Reading mutations at the interface of a minibinder and apx1049

The binder covers a surface of apx1049, a de novo designed apixaban-binding protein, made up mostly of strands and neighboring loops. Leucine, proline and phenylalanine lie there among polar and charged residues. The binder is a 63-residue minibinder that meets this surface with two helices.

Target sequence: SGGSSARIAKAKKLIYKLEKLWNARDNDGILKLFKDDAVFNLNGVPYKGKEAIKKVLESAPKAKYKITKIDIKIVGNEIIVNVDVLATGPSGFTLKVKSTITFDEDMKITSYEVNLEGS

Starting binder sequence: DRREEYRARARAIRRFARRLRRELRRSEGNPDEADFFRWALRAVRFQLRSVQARMREEEEEEE

Predicted structure:
């Protein structure tokens, strides 16, 4: 419910919620945002469904994540968010990460793509 | 030329991978740090394969 402005605002809130959940290693919290048949694509490799996605989240290394850019587009009934993220390892080494996250009309994640870029 | 752009990109990715391998070696005795660099290396290797595949496609189109 609500118009495009309300859905954009909710998408932005969910992106910052994702940042907090990733930093807290709250994988169950992250999974709740996904549709049951969602696809998580890590570096070109797709993982379909919550069971596969859970395993990928559990394999992620310890890191701190900081959003540096958010770009939100409405495409039909979906919202597509492009996110620039810095991932910092335990020693302070940083990597640039680009994510594309698609929300359906119920504001559930249907697609979550993560790609590393070299520094 | 498009081919030179892909070659330059592949060289940059290889340099980054070499840096990550050095960091992984320095991470001996620190498993959390080593996990971070192993994860990054897997991603970078996939990225390189993707660039190399696009270079092969360009070669086929030029024929």

At the start, binder helix 1 lies against target F93, L95, E117 and G118. Helix 2 covers target P61 to A63 and T88 to S91, and also reaches N43, F93, L95 and L116. Every structure and binding effect described here is computed, with none measured. Each design adds mutations to the baseline, meaning the best binder so far.

1. Problem: If R19K goes into the binder, is the modelled complex more or less stable? Solution: About equally stable. Arginine at this helix 1 position rests against target F93, and lysine does the same. Both carry a positive charge on a long, flexible chain, which probably explains why they are interchangeable. The starting design remains the baseline.

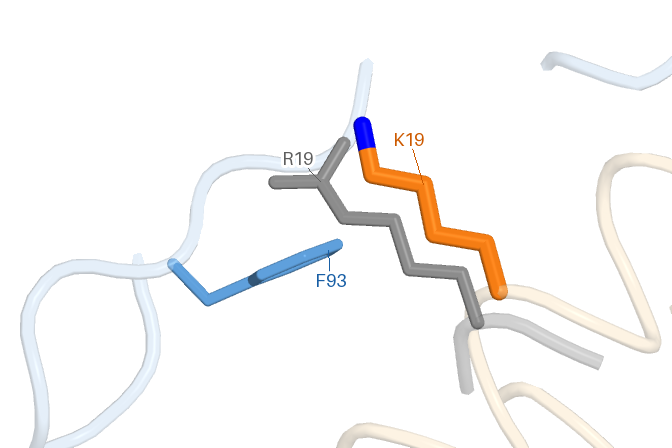
R19K is shown beside target F93, with the old side chain in gray, the new one in orange and the target residue in blue. Here and below, any dashes link polar atoms that lie close in one sampled model; only those that persist from model to model count as bonds in the text.

2. Problem: Is F16L a predicted upgrade? Solution: Yes, an upgrade. On helix 1, F16 lies against target L95, E117 and G118. Leucine keeps L95 and G118 but gives up E117, and binder E33 loses its hydrogen bond to target S91. A smaller hydrophobic side chain may fit more comfortably, though the contacts alone do not explain the gain. F16L joins the baseline.

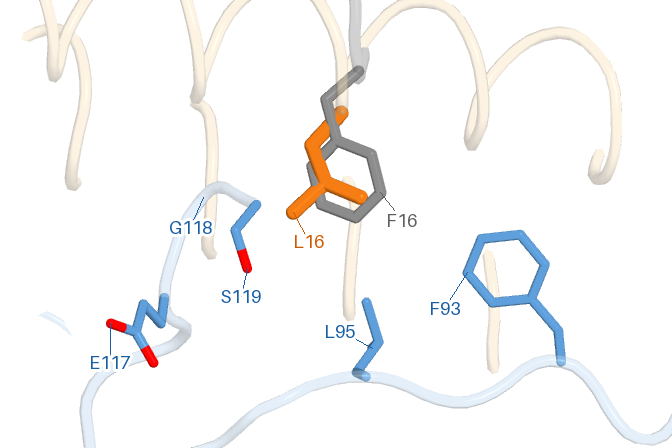
F16L is shown with target F93, L95, E117, G118 and S119.

3. Problem: Say what R19E does to the modelled interaction with the target. Solution: It tightens the predicted interaction. Glutamate preserves the contact that arginine makes with target F93 and adds a hydrogen bond to target S119. The likely benefit is that its carbon chain can lie on the ring while its carboxylate accepts the bond. R19E is carried forward.

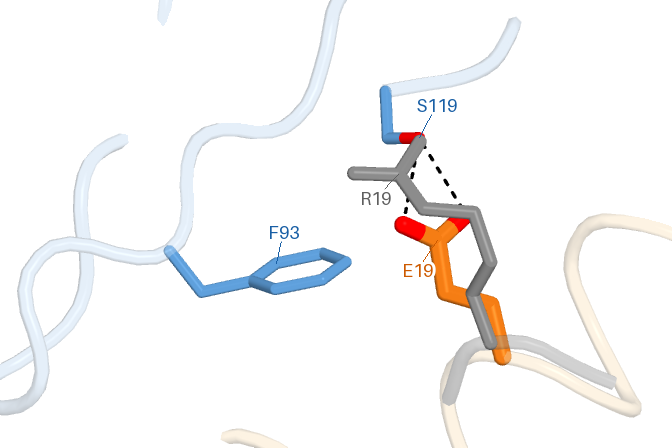
R19E is shown with target F93 and S119.

4. Problem: Is the F46I variant predicted to strengthen or weaken binding to the target? Solution: Neither; predicted binding stays about the same. Either side chain reaches from helix 2 to target V45, so this hydrophobic contact seems not to need a ring. Binder A43 loses a backbone hydrogen bond to target N43, and binder V44 leaves target L116, at no evident net cost. The baseline keeps F46.

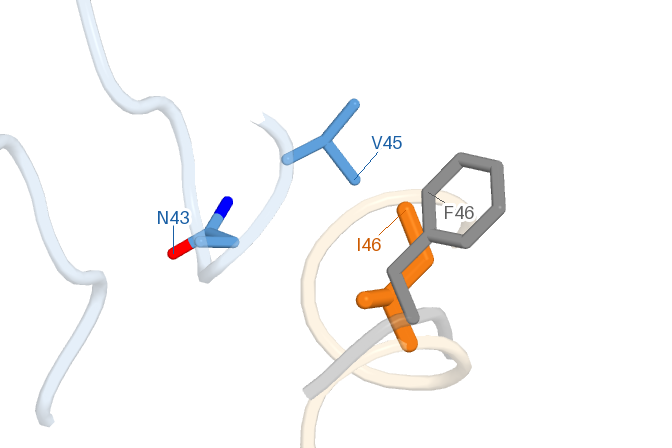
F46I is shown with target N43 and V45.

5. Problem: Would you expect F36W to help this binder engage the target? Solution: No, it should greatly hinder engagement. F36, on helix 2, nestles among target P61, A63, T88, G89, P90 and L95. With tryptophan, the binder cannot be placed reliably on the target, so there are no new contacts to interpret. The larger ring system plausibly overfills the space. The baseline keeps F36.

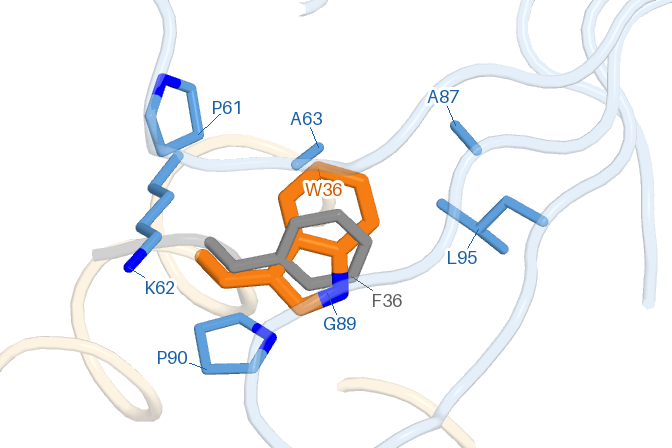
F36W is shown with target P61, K62, A63, A87, G89, P90 and L95.

6. Problem: If E23D+F37W goes into the binder, is the complex predicted to be more or less stable? Solution: Much less stable, by prediction. In the baseline, E23 on helix 1 and F37 on helix 2 both touch target F93. Shortening one and enlarging the other leaves no dependable model of the complex. Packing around F93 may be disturbed, but this design cannot assign the loss to either mutation. Neither is kept.

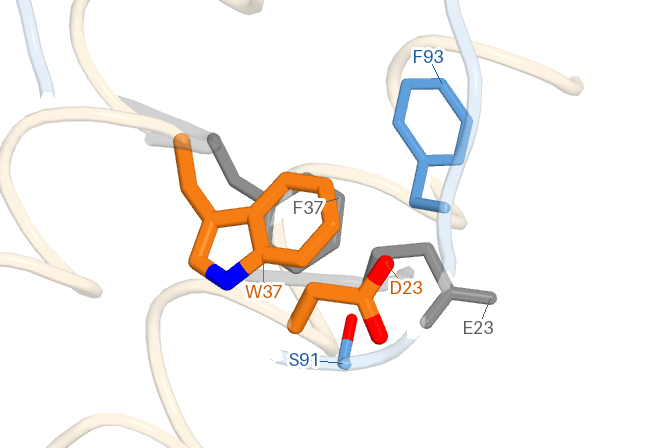
E23D+F37W is shown with target S91 and F93.

7. Problem: Is E19W an upgrade in predicted binding? Solution: No, a large downgrade. Binder E19 touches target F93 and hydrogen-bonds to target S119, whereas the tryptophan design has no clear binding arrangement. An aromatic neighbor might seem to suit F93, but tryptophan adds bulk and removes the carboxylate, and either could be costly. E19 stays.

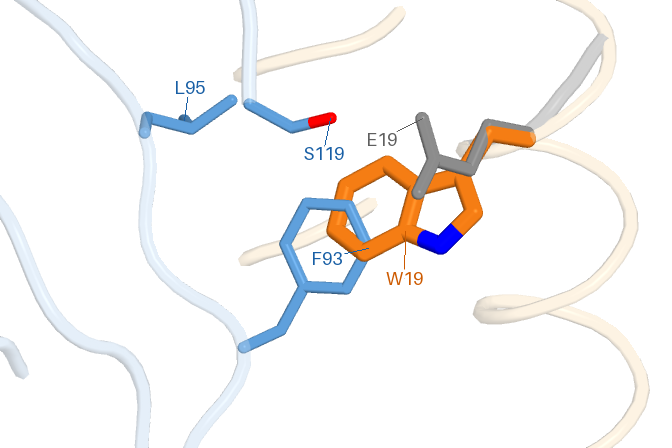
E19W is shown laid onto the earlier design's pose, with target F93, L95 and S119.

8. Problem: Say what L16E is expected to do to the interaction. Solution: It loosens the predicted interaction sharply. Binder L16 sits against target G118, while glutamate only grazes L95, G118 and S119. Binder E19 loses its bond to target S119, and binder D32 and E33 leave target P90. A hydrogen bond from E33 to target S91 and contact between binder A43 and target L116 do not compensate. A charge seems poorly suited to this spot, and L16 stays.

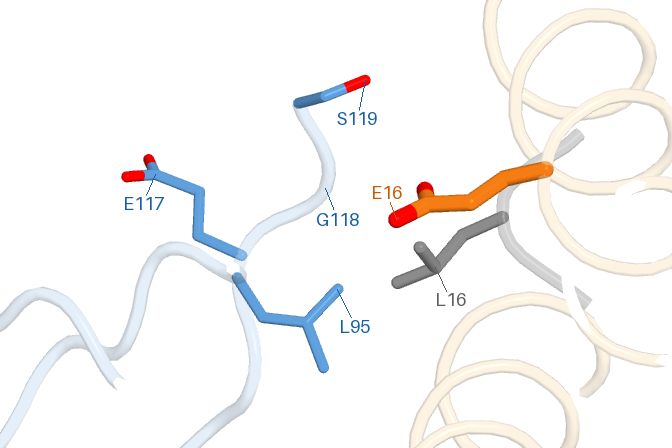
L16E is shown with target L95, E117, G118 and S119.

9. Problem: Is the L16R variant predicted to strengthen or weaken binding? Solution: Predicted to weaken it greatly. Arginine gives up leucine's contact with target G118 and merely brushes L95. Again the binder loses the E19 bond to target S119 and the D32 and E33 contacts with target P90, although its A43 and F46 reach target L116 and N43, respectively. Since both charges fare badly, position 16 probably prefers a compact hydrophobic group. The baseline is unchanged.

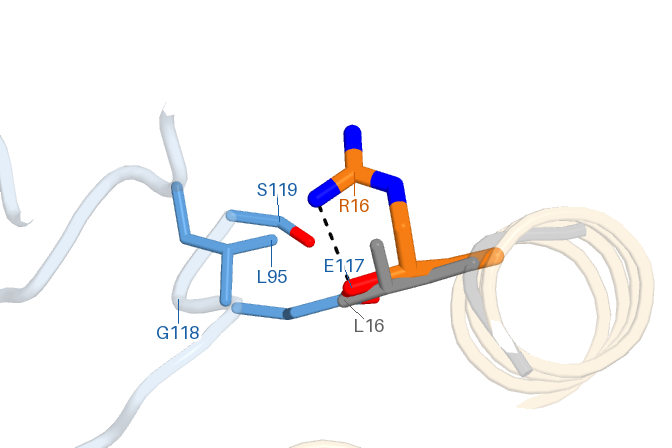
L16R is shown with target L95, E117, G118 and S119.

10. Problem: Would you expect E23D alone to help the binder engage the target? Solution: No, it is expected to hinder engagement severely. Binder E23 leans on target F93, and with aspartate the binder's placement becomes uncertain. The charge is the same, so the reach of glutamate's extra methylene group likely matters. This mutation could account for the loss in design 6, leaving the effect of F37W alone unknown. E23 stays.

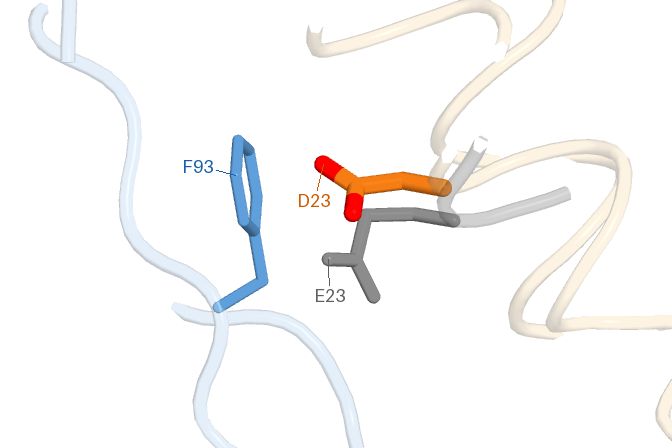
E23D is shown with target F93.

11. Problem: If E19M goes into the binder, is the modelled complex more or less stable? Solution: Much less stable. Methionine still touches target F93 but lacks glutamate's hydrogen bond to target S119. Binder L20 also leaves F93, and binder E33 trades contact with target P90 for a bond to S91. Arginine, lysine and methionine all reach F93, so the S119 bond appears to be what sets glutamate apart. The baseline keeps E19.

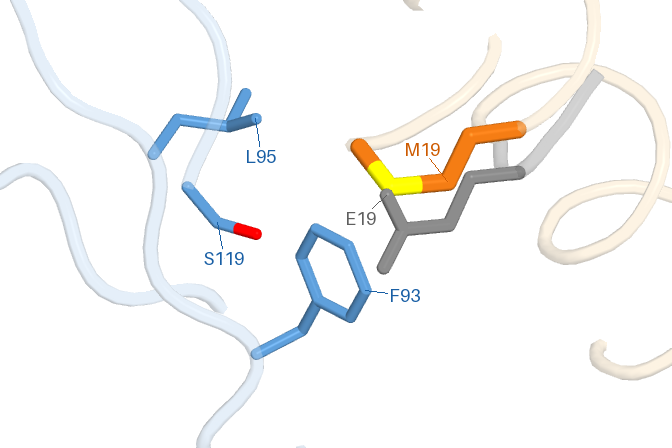
E19M is shown with target F93, L95 and S119.

12. Problem: Is F46Y a predicted upgrade? Solution: No, more of a sidegrade. Tyrosine rests on target V45 just as phenylalanine does, and its hydroxyl finds no steady partner on the target. Together with F46I, this suggests that position 46 accepts various side chains offering a nonpolar surface. F46 stays.

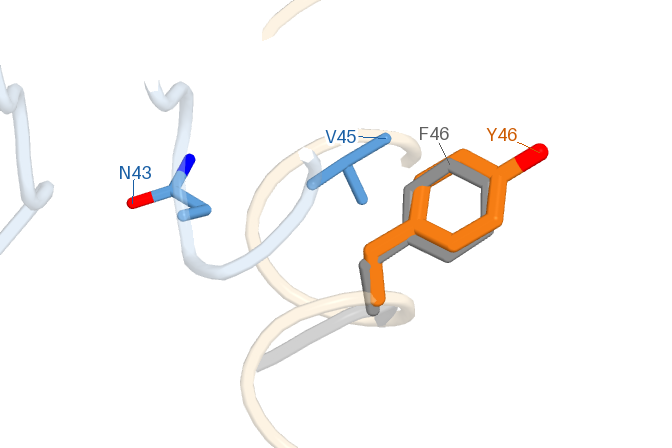
F46Y is shown with target N43 and V45.

13. Problem: Say what A40L does to the computed interaction. Solution: It loosens the computed interaction by a wide margin. A40, on helix 2, hardly reaches target L95 and L116, and leucine makes firm contact with both. Binder E33 and W39 also gain hydrogen bonds to target S91 and S59, respectively. However, binder F36 loses target L95, and binder D32 and E33 lose target P90. The added bulk may push the helix out of a better fit. A40 stays.

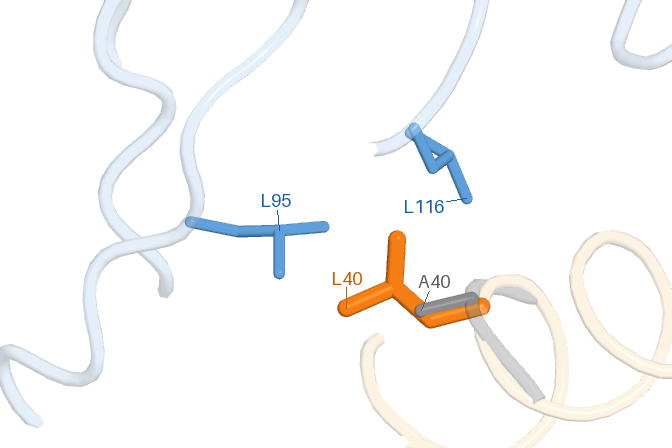
A40L is shown with target L95 and L116.

14. Problem: Is the L41I variant predicted to strengthen or weaken binding? Solution: Neither; predicted binding is roughly unchanged. At this helix 2 position, neither leucine nor isoleucine makes lasting contact with the target. Exchanging hydrophobic side chains of equal size here presumably leaves the binding face intact. The baseline keeps L41.

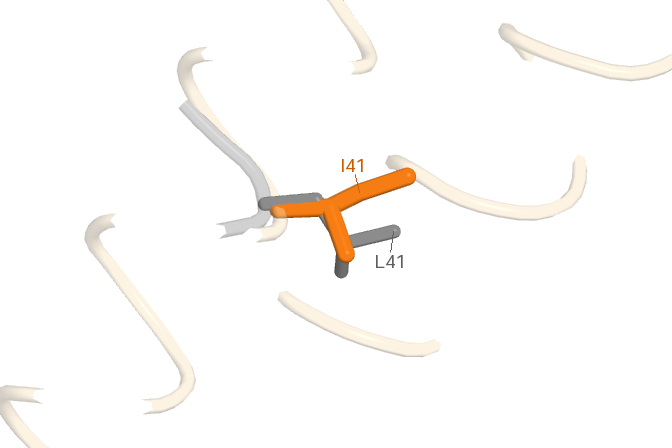
L41I is shown with no target residue near enough to draw.

15. Problem: Would you expect L20I to help this binder engage the target? Solution: No, it should hinder engagement. L20, on helix 1, presses against target F93, whereas isoleucine only skims L95. Binder A43 and Q47 gain contact with target L116, but A43 loses its backbone hydrogen bond to target N43. Isoleucine branches closer to the backbone, a shape that seems less able to meet F93. L20 stays.

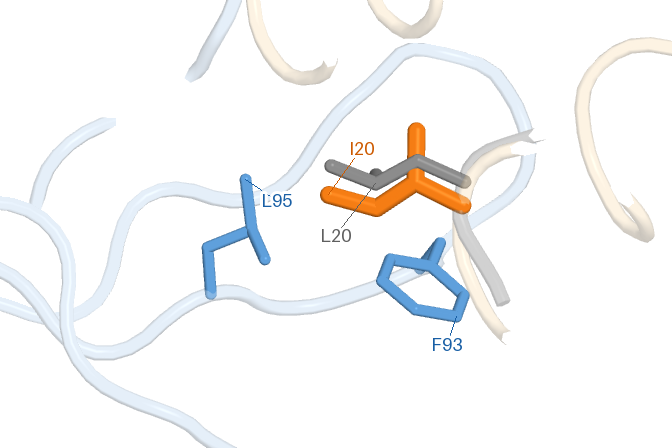
L20I is shown with target F93 and L95.

16. Problem: If A43Q goes into the binder, is the modelled complex more or less stable? Solution: More stable. Binder A43, on helix 2, touches target N43 and shares a backbone hydrogen bond with it. Glutamine also hydrogen-bonds to N43 and extends to target L42, while binder Q47 gains a bond to target N115. The longer amide side chain seems to suit this pair of asparagines, enough to outweigh binder W39 leaving target L42 and L116 and binder V44 leaving L116. A43Q joins the baseline.

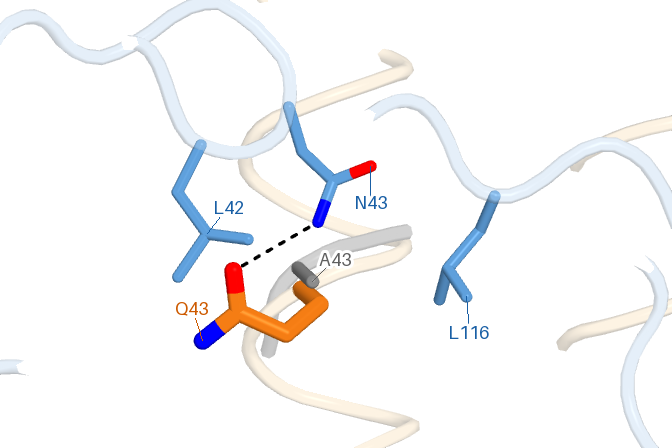
A43Q is shown with target L42, N43 and L116.

17. Problem: Is F36A an upgrade in predicted binding? Solution: No, a large downgrade. Of the target residues around binder F36 (P61, A63, T88, G89, P90 and L95), alanine retains only P61. Binder D32 also loses target K62, salt bridge included, and P90. New contacts from binder L16, E33 and W39 to target L116, S91 and L42, respectively, do not make up for this. With tryptophan also unfavorable, the site appears sized for phenylalanine. F36 stays.

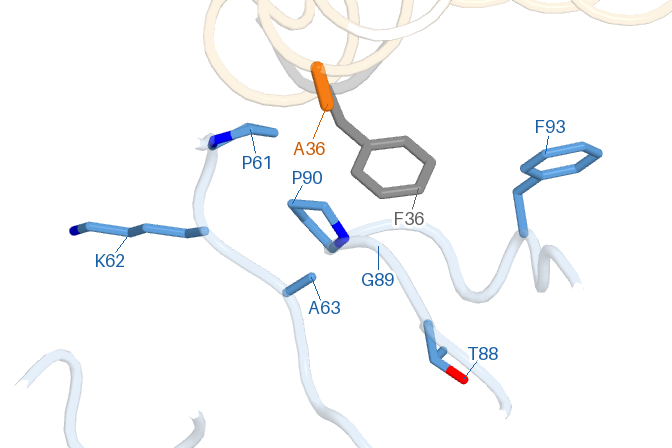
F36A is shown with target P61, K62, A63, T88, G89, P90 and F93.

18. Problem: Say what D1S+A12G does to the modelled interaction. Solution: It tightens the predicted interaction. Position 1, in the binder's opening loop, has no steady target contact before or after. A12 on helix 1 has none either, but G12 forms a backbone-to-backbone hydrogen bond with target S119. Binder R15 also bonds to the S119 backbone, and binder L16 reaches target F93. Meanwhile, binder R9 loses its salt bridge to target E117, and binder E19 leaves F93. Removing alanine's methyl group may let the backbones approach, though neither mutation is tested alone. Both are carried forward.

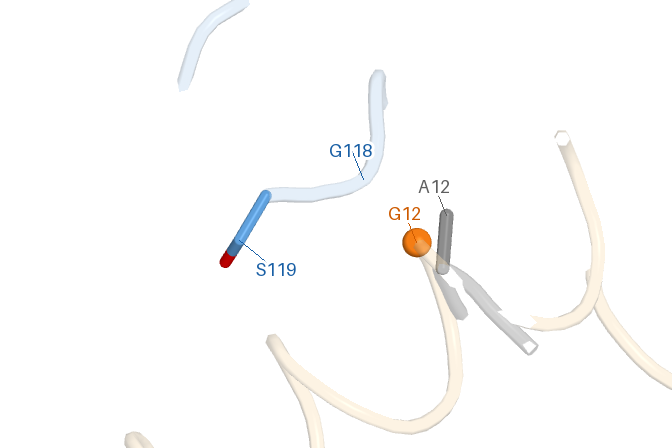
A12G is shown with target G118 and S119.

The best design overall is design 18, which carries D1S+A12G+F16L+R19E+A43Q. Its predicted binding is far better than that of the starting binder, and its interface is modelled with confidence.

Final binder sequence: SRREEYRARARGIRRLARELRRELRRSEGNPDEADFFRWALRQVRFQLRSVQARMREEEEEEE

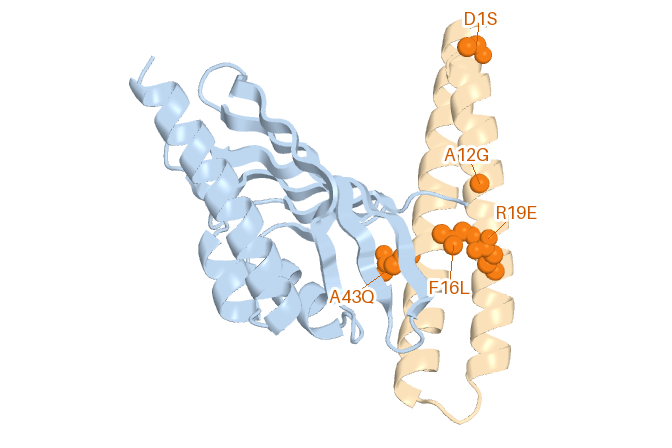
The whole final complex is shown with the target in pale blue, the binder in pale orange and the side chains that differ from the start as orange spheres.

On binder helix 1, the predictions favor side chains that fit closely around target F93 and polar groups that bond to target S119. That means leucine at 16, leucine over isoleucine at 20, glutamate over aspartate at 23, and glutamate at 19 for its hydrogen bond. Glycine at 12, favored in combination with serine at 1, adds a backbone link to S119.

On helix 2, they favor phenylalanine at 36, between target P61 and P90, a small residue at 40, and glutamine at 43 beside target L42 and N43. In the final model, binder D32 pairs with target K62, binder F37 touches target F93, and binder Q47 bonds to target N43 and N115, though none is tested alone. Binder positions 41 and 46 tolerate the substitutions tried. The predictions argue against a charge at 16, methionine or tryptophan at 19, a much larger or smaller side chain at 36, and extra bulk at 40, even where it creates new contacts.